Target, a DUF7053 domain-containing protein from Hypocreomycetidae: MSMFNTTAELQHKTPIPAGIPPSRGIELLRNHEFFIQCDPHMIKYELTATSSPEPTIPEERQQVATAPPKCYHVTDKVHALPAGLWDSDIKSTYEFIDIEKGVFVRIRSPMSTTMETIWQIQEAEDGSYELVEDIVIKCSRLLVGVVKNTCEAGWQGIHEKMVAKLQEA

Starting binder, a nanobody numbered sequentially along its chain: QVQLQESGGGLVQAGGSLRLSCVASGRILDLYLDVWFRQAPGKERKFVAAINDDRTKLAESVKGRFTISRDNAKNTVHLQMNSLKPEDTAVYYCHSVLIFGGEQYWGKGTQVTVSS

Predicted complex (target, then binder):
């Protein structure tokens, strides 16, 4: 009756302030450890052996890897109840593959949830640059609403951290 | 949408037992932390017990007397309350929190009254 997985797509864009070269944005996106640290719930991460089979970018995303993949184990802490009454660790695997204008990242989370995101620096119609994330969520039909809502609640904070980092001397 | 319905409350003499149930609908049980809180008249809600697929936790004031369990097949959470004391008199609330954070739900509560 129910499918194992369903797919949802999201896109978020944030303007990059004038005077920041796009190459700095691309370099930041390829800084995998900084990327991981943008997650406000992350408490630790470690570089691990490359996943087996070796991670690839799905062909339909039309992106070409520019470097070998790098993989991390990442632990988030969730405060389900206040005052430390109930805390849980959530472990995920991050698979990074650098691309021409940024990075592809696949996050594998509990309950067979996968997010495949392309992060790029793109030129807008007015000649300015934007930080663009194109997200594909793959998860149980029963989870997809929750995962989408979590992404929609958190993306602006993550983008703000990235832009703030770009503005540092 | 998650909905929680408590039952099993009532009047009981001190030293007696009650079993509370909370039936959840509209959710996958193993994605949620299930919690019992209670609120005595004029007091703040206080934590009683919590359970997920991994572990349980009980408030110190009820350890040894209360047990929390859940039946995933029936989407039901139970609170077994033994050796009840007048201090256990309260409205007991079922509460569910998504394990990834963000979503949380409350039941309407069920009254437990323990007479001396």
């Amino acid at each position: 009756m129910s499918m194992f997985n369903t797919t949802a797509e999201l896109q978020h864009k944030t303007p990059i302030p004038a005077g920041i070269p796009p190459s700095r944005g691309i370099e930041l996106l390829r800084n995998h450890e900084f990327f991981i640290q943008c997650d406000p719930h992350m408490i630790k991460y470690e570089l691990t052996a490359t996943s087996s089979p070796e991670p690839t970018i799905p062909e339909e995303r039309q992106q070409v890897a520019t470097a070998p993949p790098k993989c991390y184990h990442v632990t988030d802490k969730v405060h389900a109840l206040p005052a430390g009454l109930w805390d849980s660790d959530i472990k995920s695997t991050y698979e990074f593959i650098d691309i021409e204008k940024g990075v592809f990242v696949r996050i594998r989370s509990p309950m067979s949830t996968t997010m495949e995101t392309i992060w790029q620096i793109q030129e807008a119609e007015d000649g300015s640059y934007e930080l663009v994330e194109d997200i594909v969520i793959k998860c149980s039909r029963l989870l997809v609403g929750v995962v989408k809502n979590t992404c929609e609640a958190g993306w602006q904070g993550i983008h703000e951290k990235m832009v703030a980092k770009l503005q540092e001397a | 949408q998650v909905q929680l319905q408590e039952s099993g409350g009532g009047l009981v003499q001190a030293g007696g037992s009650l079993r509370l149930s909370c039936v959840a609908s509209g959710r996958i049980l193993d994605l949620y932390l299930d919690v019992w809180f209670r609120q005595a008249p004029g007091k703040e809600r206080k934590f009683v017990a919590a359970i997920n697929d991994d572990r349980t936790k009980l408030a110190e004031s009820v350890k040894g007397r209360f047990t929390i369990s859940r039946d995933n097949a029936k989407n039901t959470v139970h609170l077994q309350m033994n050796s009840l004391k007048p201090e256990d008199t309260a409205v007991y609330y079922c509460h569910s929190v998504l394990i990834f954070g963000g979503e949380q739900y409350w039941g309407k509560g069920t009254q437990v009254t323990v007479s001396s």

The site is largely hydrophobic. On one side, target Leu81, Leu85 and Trp86 meet the nanobody's framework and its CDR1 and CDR2 loops. On the other, CDR1 and CDR3 reach target Met111, Leu142 and a helix carrying Leu143, Val146, Val147 and Thr150. All structures and binding effects here come from computation, with nothing measured.

## Step 1

What do Leu31Gly in CDR1 and Gly102Leu in CDR3 do?

Result: The modelled interface improves, and this becomes the parent sequence. Leu102 reaches target Val78 and Ala80, where glycine had no steady contact. Gly31 gives up target Met111 and Leu143, but binder Leu29 takes over both and adds Leu142. The design probably profits from covering more nonpolar surface.

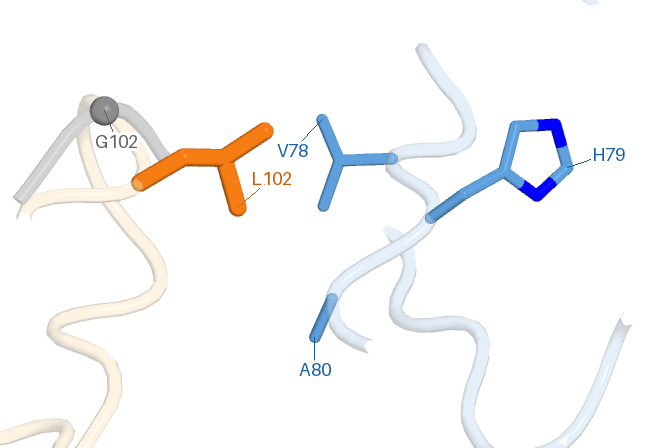
Gly102Leu near target Val78, His79 and Ala80, with the old binder laid onto the new pose (old side chain gray, new orange, target residues blue). In every panel, a dashed line is a polar contact in that particular model; only those that persist from model to model count as bonds in the text.

## Step 2

How does the parent fare with Leu33Trp in CDR1 and Phe100Trp in CDR3?

Result: A large predicted loss. Leu33 lay against target Leu81 and Trp86, and Phe100 against target Ser109, Met111, Thr113, Leu143 and Val147. The variant cannot be placed reliably, so crowding by either tryptophan is only a guess.

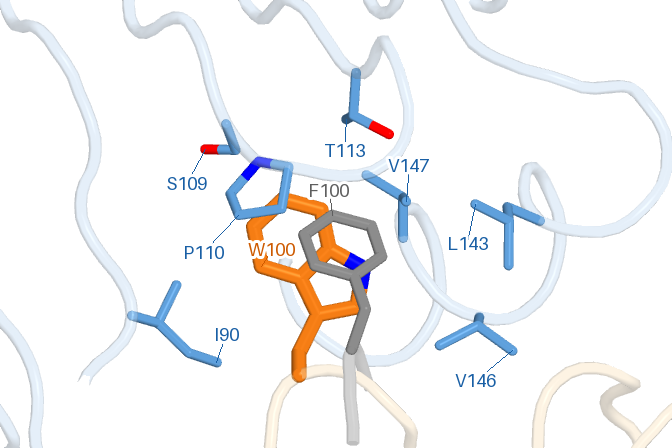
Phe100Trp with target Ile90, Ser109, Thr113, Leu143 and Val147.

## Step 3

What about Leu29Phe in CDR1 with Phe100Tyr?

Result: Predicted affinity falls. Phe29 keeps leucine's contacts and adds target Ser140, while Tyr100 loses target Leu143. The hydroxyl may suit these nonpolar surroundings poorly, though either substitution could be responsible.

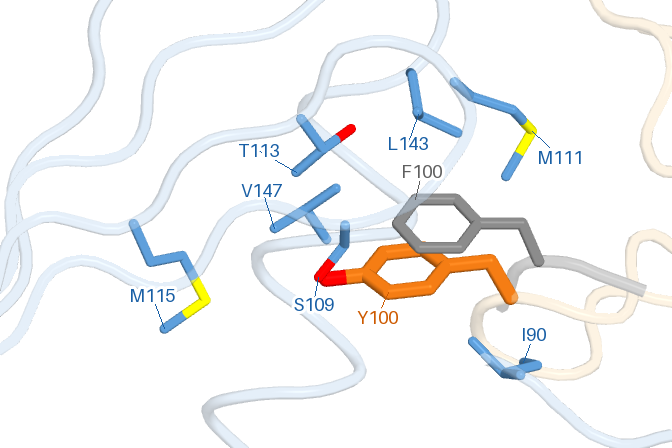
Phe100Tyr with target Ser109, Met111, Thr113, Leu143 and Val147.

## Step 4

What follows from Phe100Leu and Gly101Leu, neighbours in CDR3?

Result: The pair is predicted to boost binding and joins the parent sequence. Gly101 only grazed the target helix, whereas Leu101 rests on Val146, Val147 and Thr150. Leu100 trades target Leu143 and Val147 for Ile90. Binder Ile28 picks up target Met111 and binder Leu98 picks up Leu143, as binder Leu29 loses its contacts. The two leucines plausibly share this surface better than one ring does.

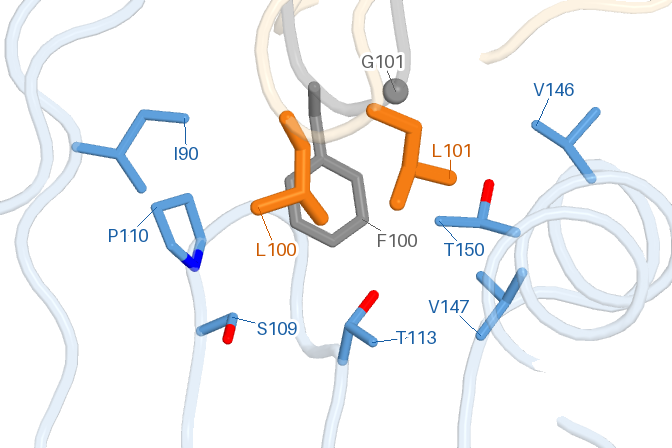
Phe100Leu and Gly101Leu with target Ile90, Ser109, Thr113, Val146, Val147 and Thr150.

## Step 5

How do Gly31Ser and Leu33Ile, both in CDR1, compare with the parent?

Result: The modelled interface deteriorates sharply. Ser31 touches target Met111 more firmly than glycine, but Ile33 keeps only target Trp86, losing Leu81. Binder Phe37 also loses Leu81, and binder Leu98 and Leu100 lose Leu143 and Thr113 respectively. Isoleucine branches nearer the backbone than leucine, which may spoil the fit.

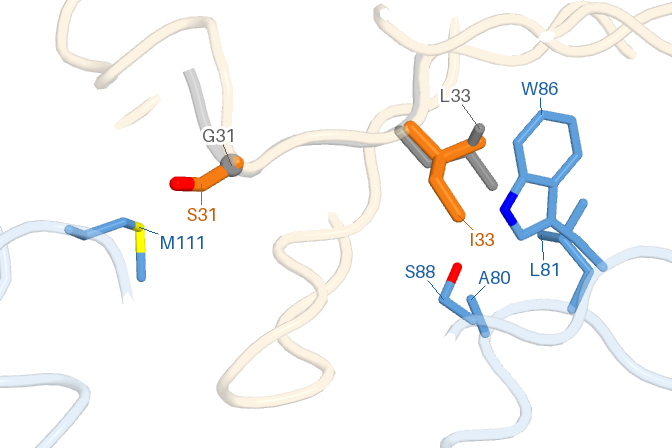
Leu33Ile and Gly31Ser with target Leu81, Trp86 and Met111.

## Step 6

What happens with Ile28Pro in CDR1 and Ile99Leu in CDR3?

Result: This is a better predicted binder and the new parent sequence. Pro28 retains target Met111 and Leu142 and adds Leu143. Leu99 merely brushes target Val78, Ala80, Ser88 and Ile90, where isoleucine leaned on Ile90, and binder Leu100 loses Ile90 too. Proline's nonpolar ring may fit here while stiffening the loop, but its effect is not isolated.

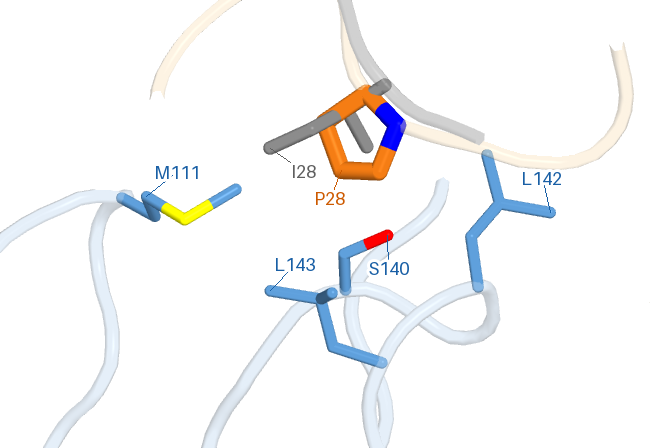
Ile28Pro with target Met111, Leu142 and Leu143.

## Step 7

Where do Ala50Ser in CDR2 and Leu100Asp lead?

Result: Predicted affinity falls steeply. Ser50, like alanine, touches target Trp86. Asp100 leaves target Ser109 and Thr113 for Ile90, and binder Pro28 loses target Met111. A charge beside a hydrocarbon side chain is a likely cost, since it sheds water without gaining a partner.

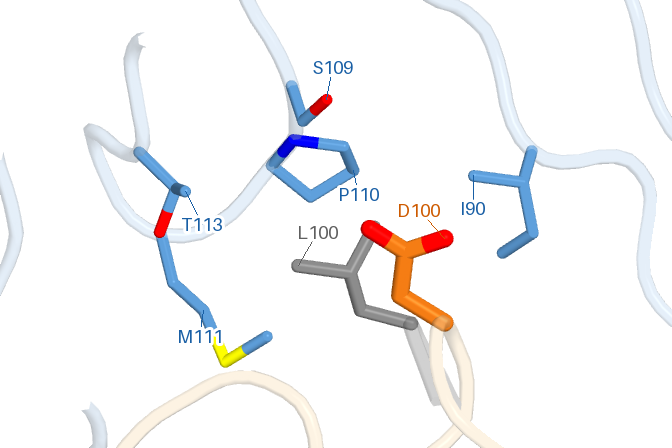
Leu100Asp with target Ile90, Ser109, Met111 and Thr113.

## Step 8

What is the effect of Val97Asn and Leu101Val in CDR3?

Result: A predicted loss. Asn97 stays against target Ala80 and adds a hydrogen bond to its backbone, while binder Leu100 gains target Met111. The shorter Val101, however, no longer reaches target Val147. The new bond may not repay the lost nonpolar packing.

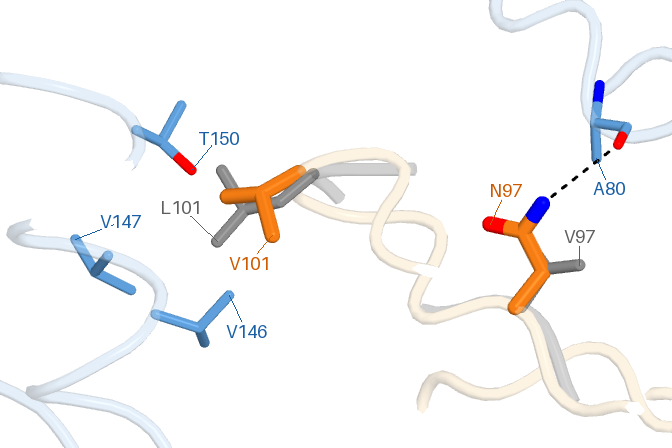
Leu101Val and Val97Asn with target Ala80, Val146, Val147 and Thr150.

## Step 9

What do Leu99Asp and Glu103Asp in CDR3 bring?

Result: They are predicted to diminish binding greatly. Asp99 replaces leucine's light contacts with a hydrogen bond to target Ser88, and Asp103 stays on target Val146. Binder Leu98 loses target Leu143, and binder Leu100 swaps Thr113 for Pro110. The added charge may disturb the loop's packing.

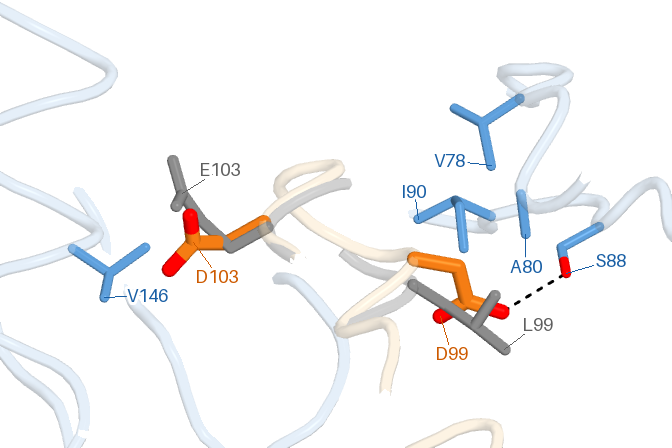
Leu99Asp and Glu103Asp with target Val78, Ser88, Ile90 and Val146.

## Step 10

How does CDR1 respond to Asp30Glu and Tyr32Arg?

Result: The variant is a much poorer predicted binder. Glu30 settles on target Met111, which aspartate only grazed. Arg32 loses tyrosine's faint contacts with target Met111 and Leu143, and binder Pro28 leaves Leu142. Tyrosine may support the loop's shape, but these small changes hardly explain the drop.

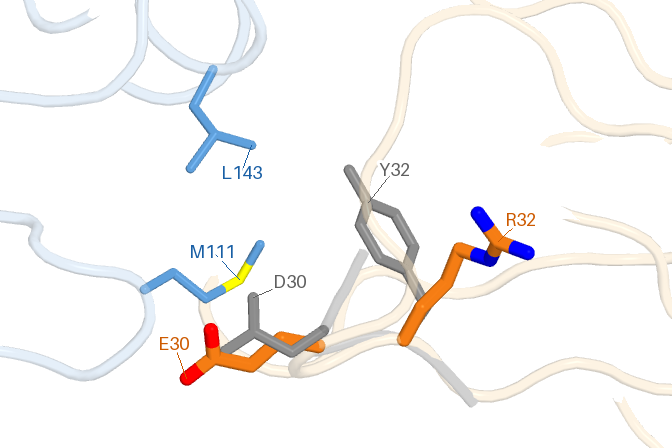
Asp30Glu and Tyr32Arg with target Met111 and Leu143.

## Step 11

What comes of Arg27Leu in CDR1 and His95Leu in CDR3?

Result: The modelled interface deteriorates badly. Leu27 engages target Leu142 and Leu143, where arginine only skimmed Leu142, and position 95 remains marginal at target Leu81. Meanwhile binder Pro28 loses target Met111 and Leu143, and binder Val97 loses Ala80. The new packing seems to displace existing contacts.

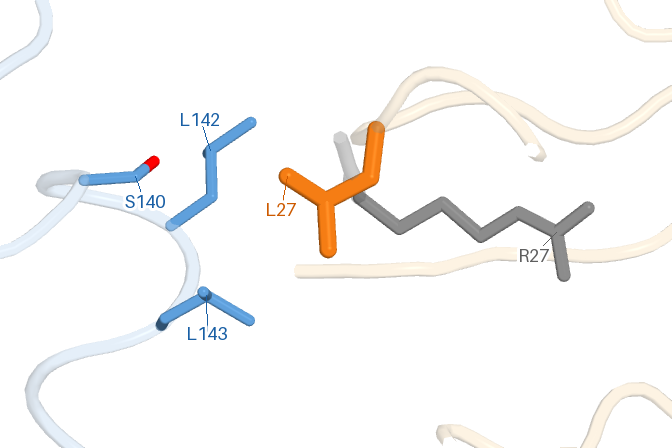
Arg27Leu with target Ser140, Leu142 and Leu143.

## Step 12

What if Arg55Val in CDR2 is paired with Tyr105Leu in CDR3?

Result: Predicted affinity falls. Val55 still touches target Trp86 but lacks arginine's hydrogen bond to the backbone of target Asp87, as well as its charge. Leu105 loses tyrosine's slight contact with target Val146. Either change could matter.

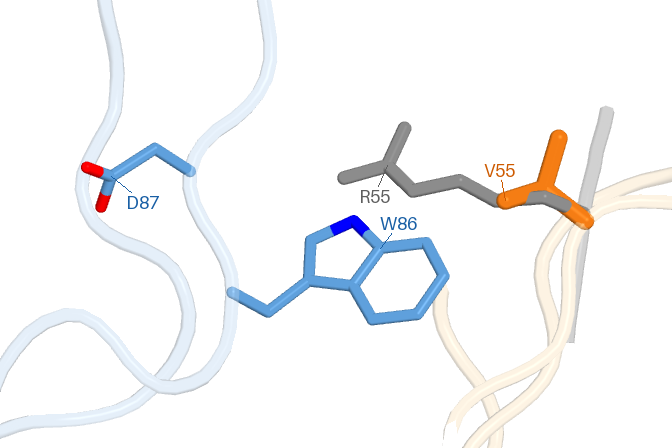
Arg55Val with target Trp86 and Asp87.

## Step 13

What do Gly26Leu and Pro28Met do in CDR1?

Result: Predicted binding is about unchanged, so the parent stays. Leu26 firms up glycine's faint contact with target Leu142, and Met28 keeps proline's partners while adding target Ser140. Binder Leu100 exchanges target Thr113 for Met111. Position 28 apparently accepts different nonpolar shapes.

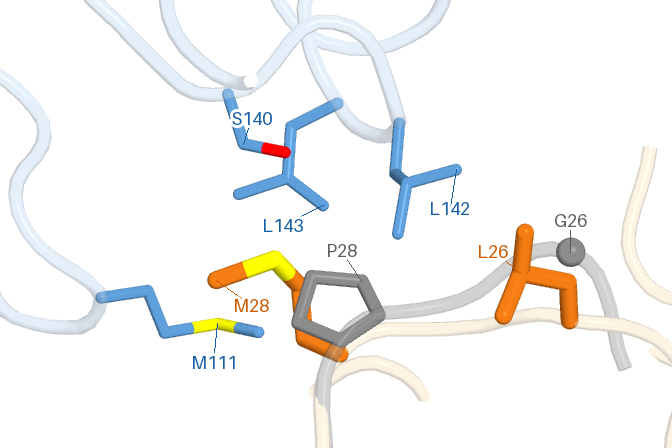
Pro28Met and Gly26Leu with target Met111, Ser140, Leu142 and Leu143.

## Step 14

How does Leu33Ile fare alongside Leu98Phe in CDR3?

Result: A heavy predicted loss. Phe98 adds target Val146 to leucine's Met111 and Leu143, but binder positions 33 and 37 both lose target Leu81, as in step 5. The same pattern with a different partner substitution points toward Ile33.

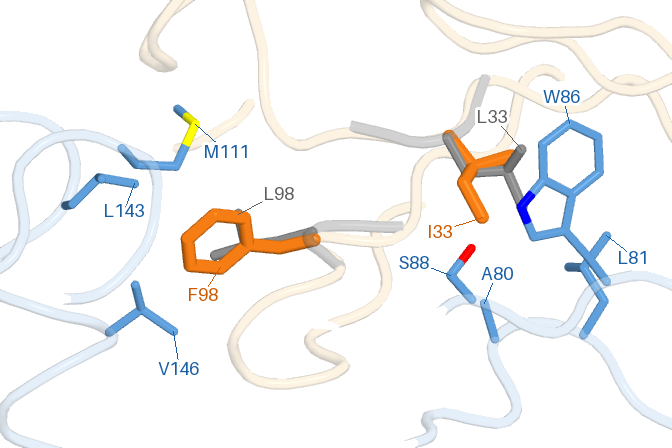
Leu98Phe and Leu33Ile with target Leu81, Trp86, Met111, Leu143 and Val146.

## Step 15

What happens with Arg55Lys and Glu103Arg?

Result: Predicted affinity holds roughly level, and the parent is kept. Lys55 stays on target Trp86 without the bond to Asp87. Arg103 keeps target Val146 and adds a hydrogen bond to Thr150. The changes may cancel, or lysine's length and charge may suffice.

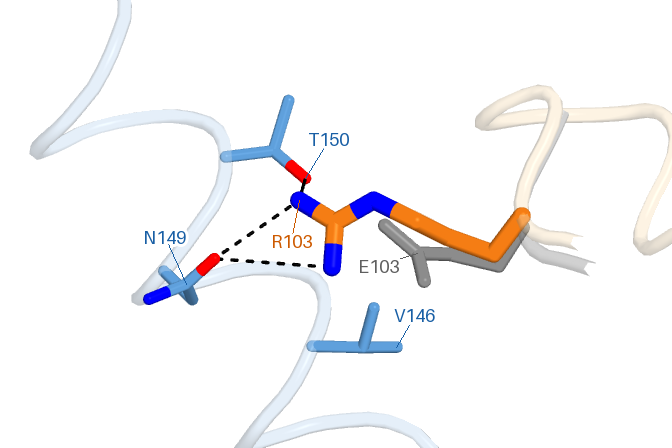
Glu103Arg with target Val146, Asn149 and Thr150.

## Step 16

And what of Arg55Tyr with Tyr105Phe?

Result: This is a far poorer predicted binder. Tyr55 touches target Trp86 but makes no bond to Asp87, and Phe105 loses the light touch on target Val146. Lysine also lacked that bond, so charge at 55 may matter more, although both uncharged replacements come with a change at 105.

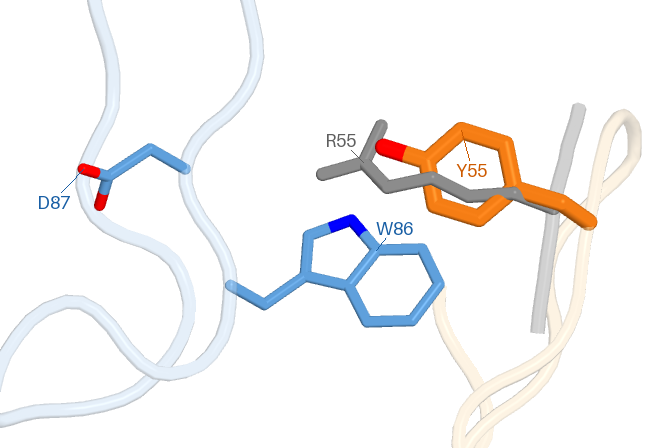
Arg55Tyr with target Trp86 and Asp87.

## What the predictions favor

The best design is the parent from step 6, a far better predicted binder than the start, with a confidently modelled interface. It carries Ile28Pro, Leu31Gly, Ile99Leu, Phe100Leu, Gly101Leu and Gly102Leu.

Final sequence: QVQLQESGGGLVQAGGSLRLSCVASGRPLDGYLDVWFRQAPGKERKFVAAINDDRTKLAESVKGRFTISRDNAKNTVHLQMNSLKPEDTAVYYCHSVLLLLLEQYWGKGTQVTVSS

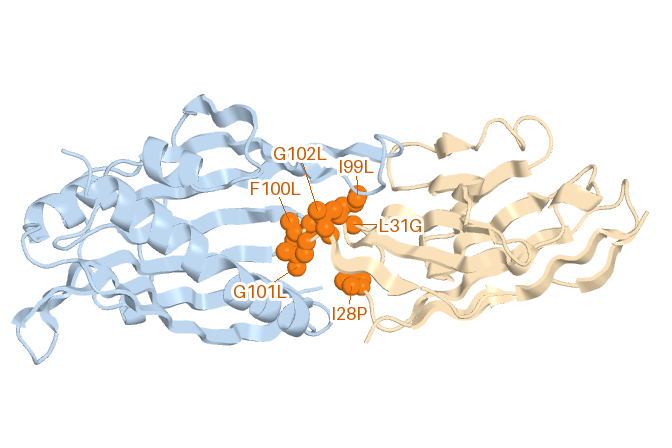
The final complex, target pale blue and binder pale orange, with side chains that differ from the start as orange spheres.

The predictions favor aliphatic side chains across CDR3: Val97 on target Ala80, Leu98 on Met111 and Leu143, Leu100 on Ser109 and Thr113, Leu101 on the helix at Val146, Val147 and Thr150, and Leu102 on Val78. Binder position 28 suits a nonpolar residue such as proline or methionine against target Met111, Leu142 and Leu143.

On the other side, they favor keeping binder Leu33, Val35, Phe37 and Phe47 around target Leu81. Binder Ala50, Asn52 and Lys57 flank target Trp86, with Lys57 also bonding to the backbone of target Leu85, and a long, positively charged residue appears preferred at binder position 55.

Since the substitutions come in pairs, the cautions are inferences. Avoid isoleucine or tryptophan at binder position 33, larger aromatics at 100, aspartate at 99 or 100, and a shorter side chain at 101. An extra contact or hydrogen bond is unlikely to raise predicted affinity if it costs the nonpolar packing already in place.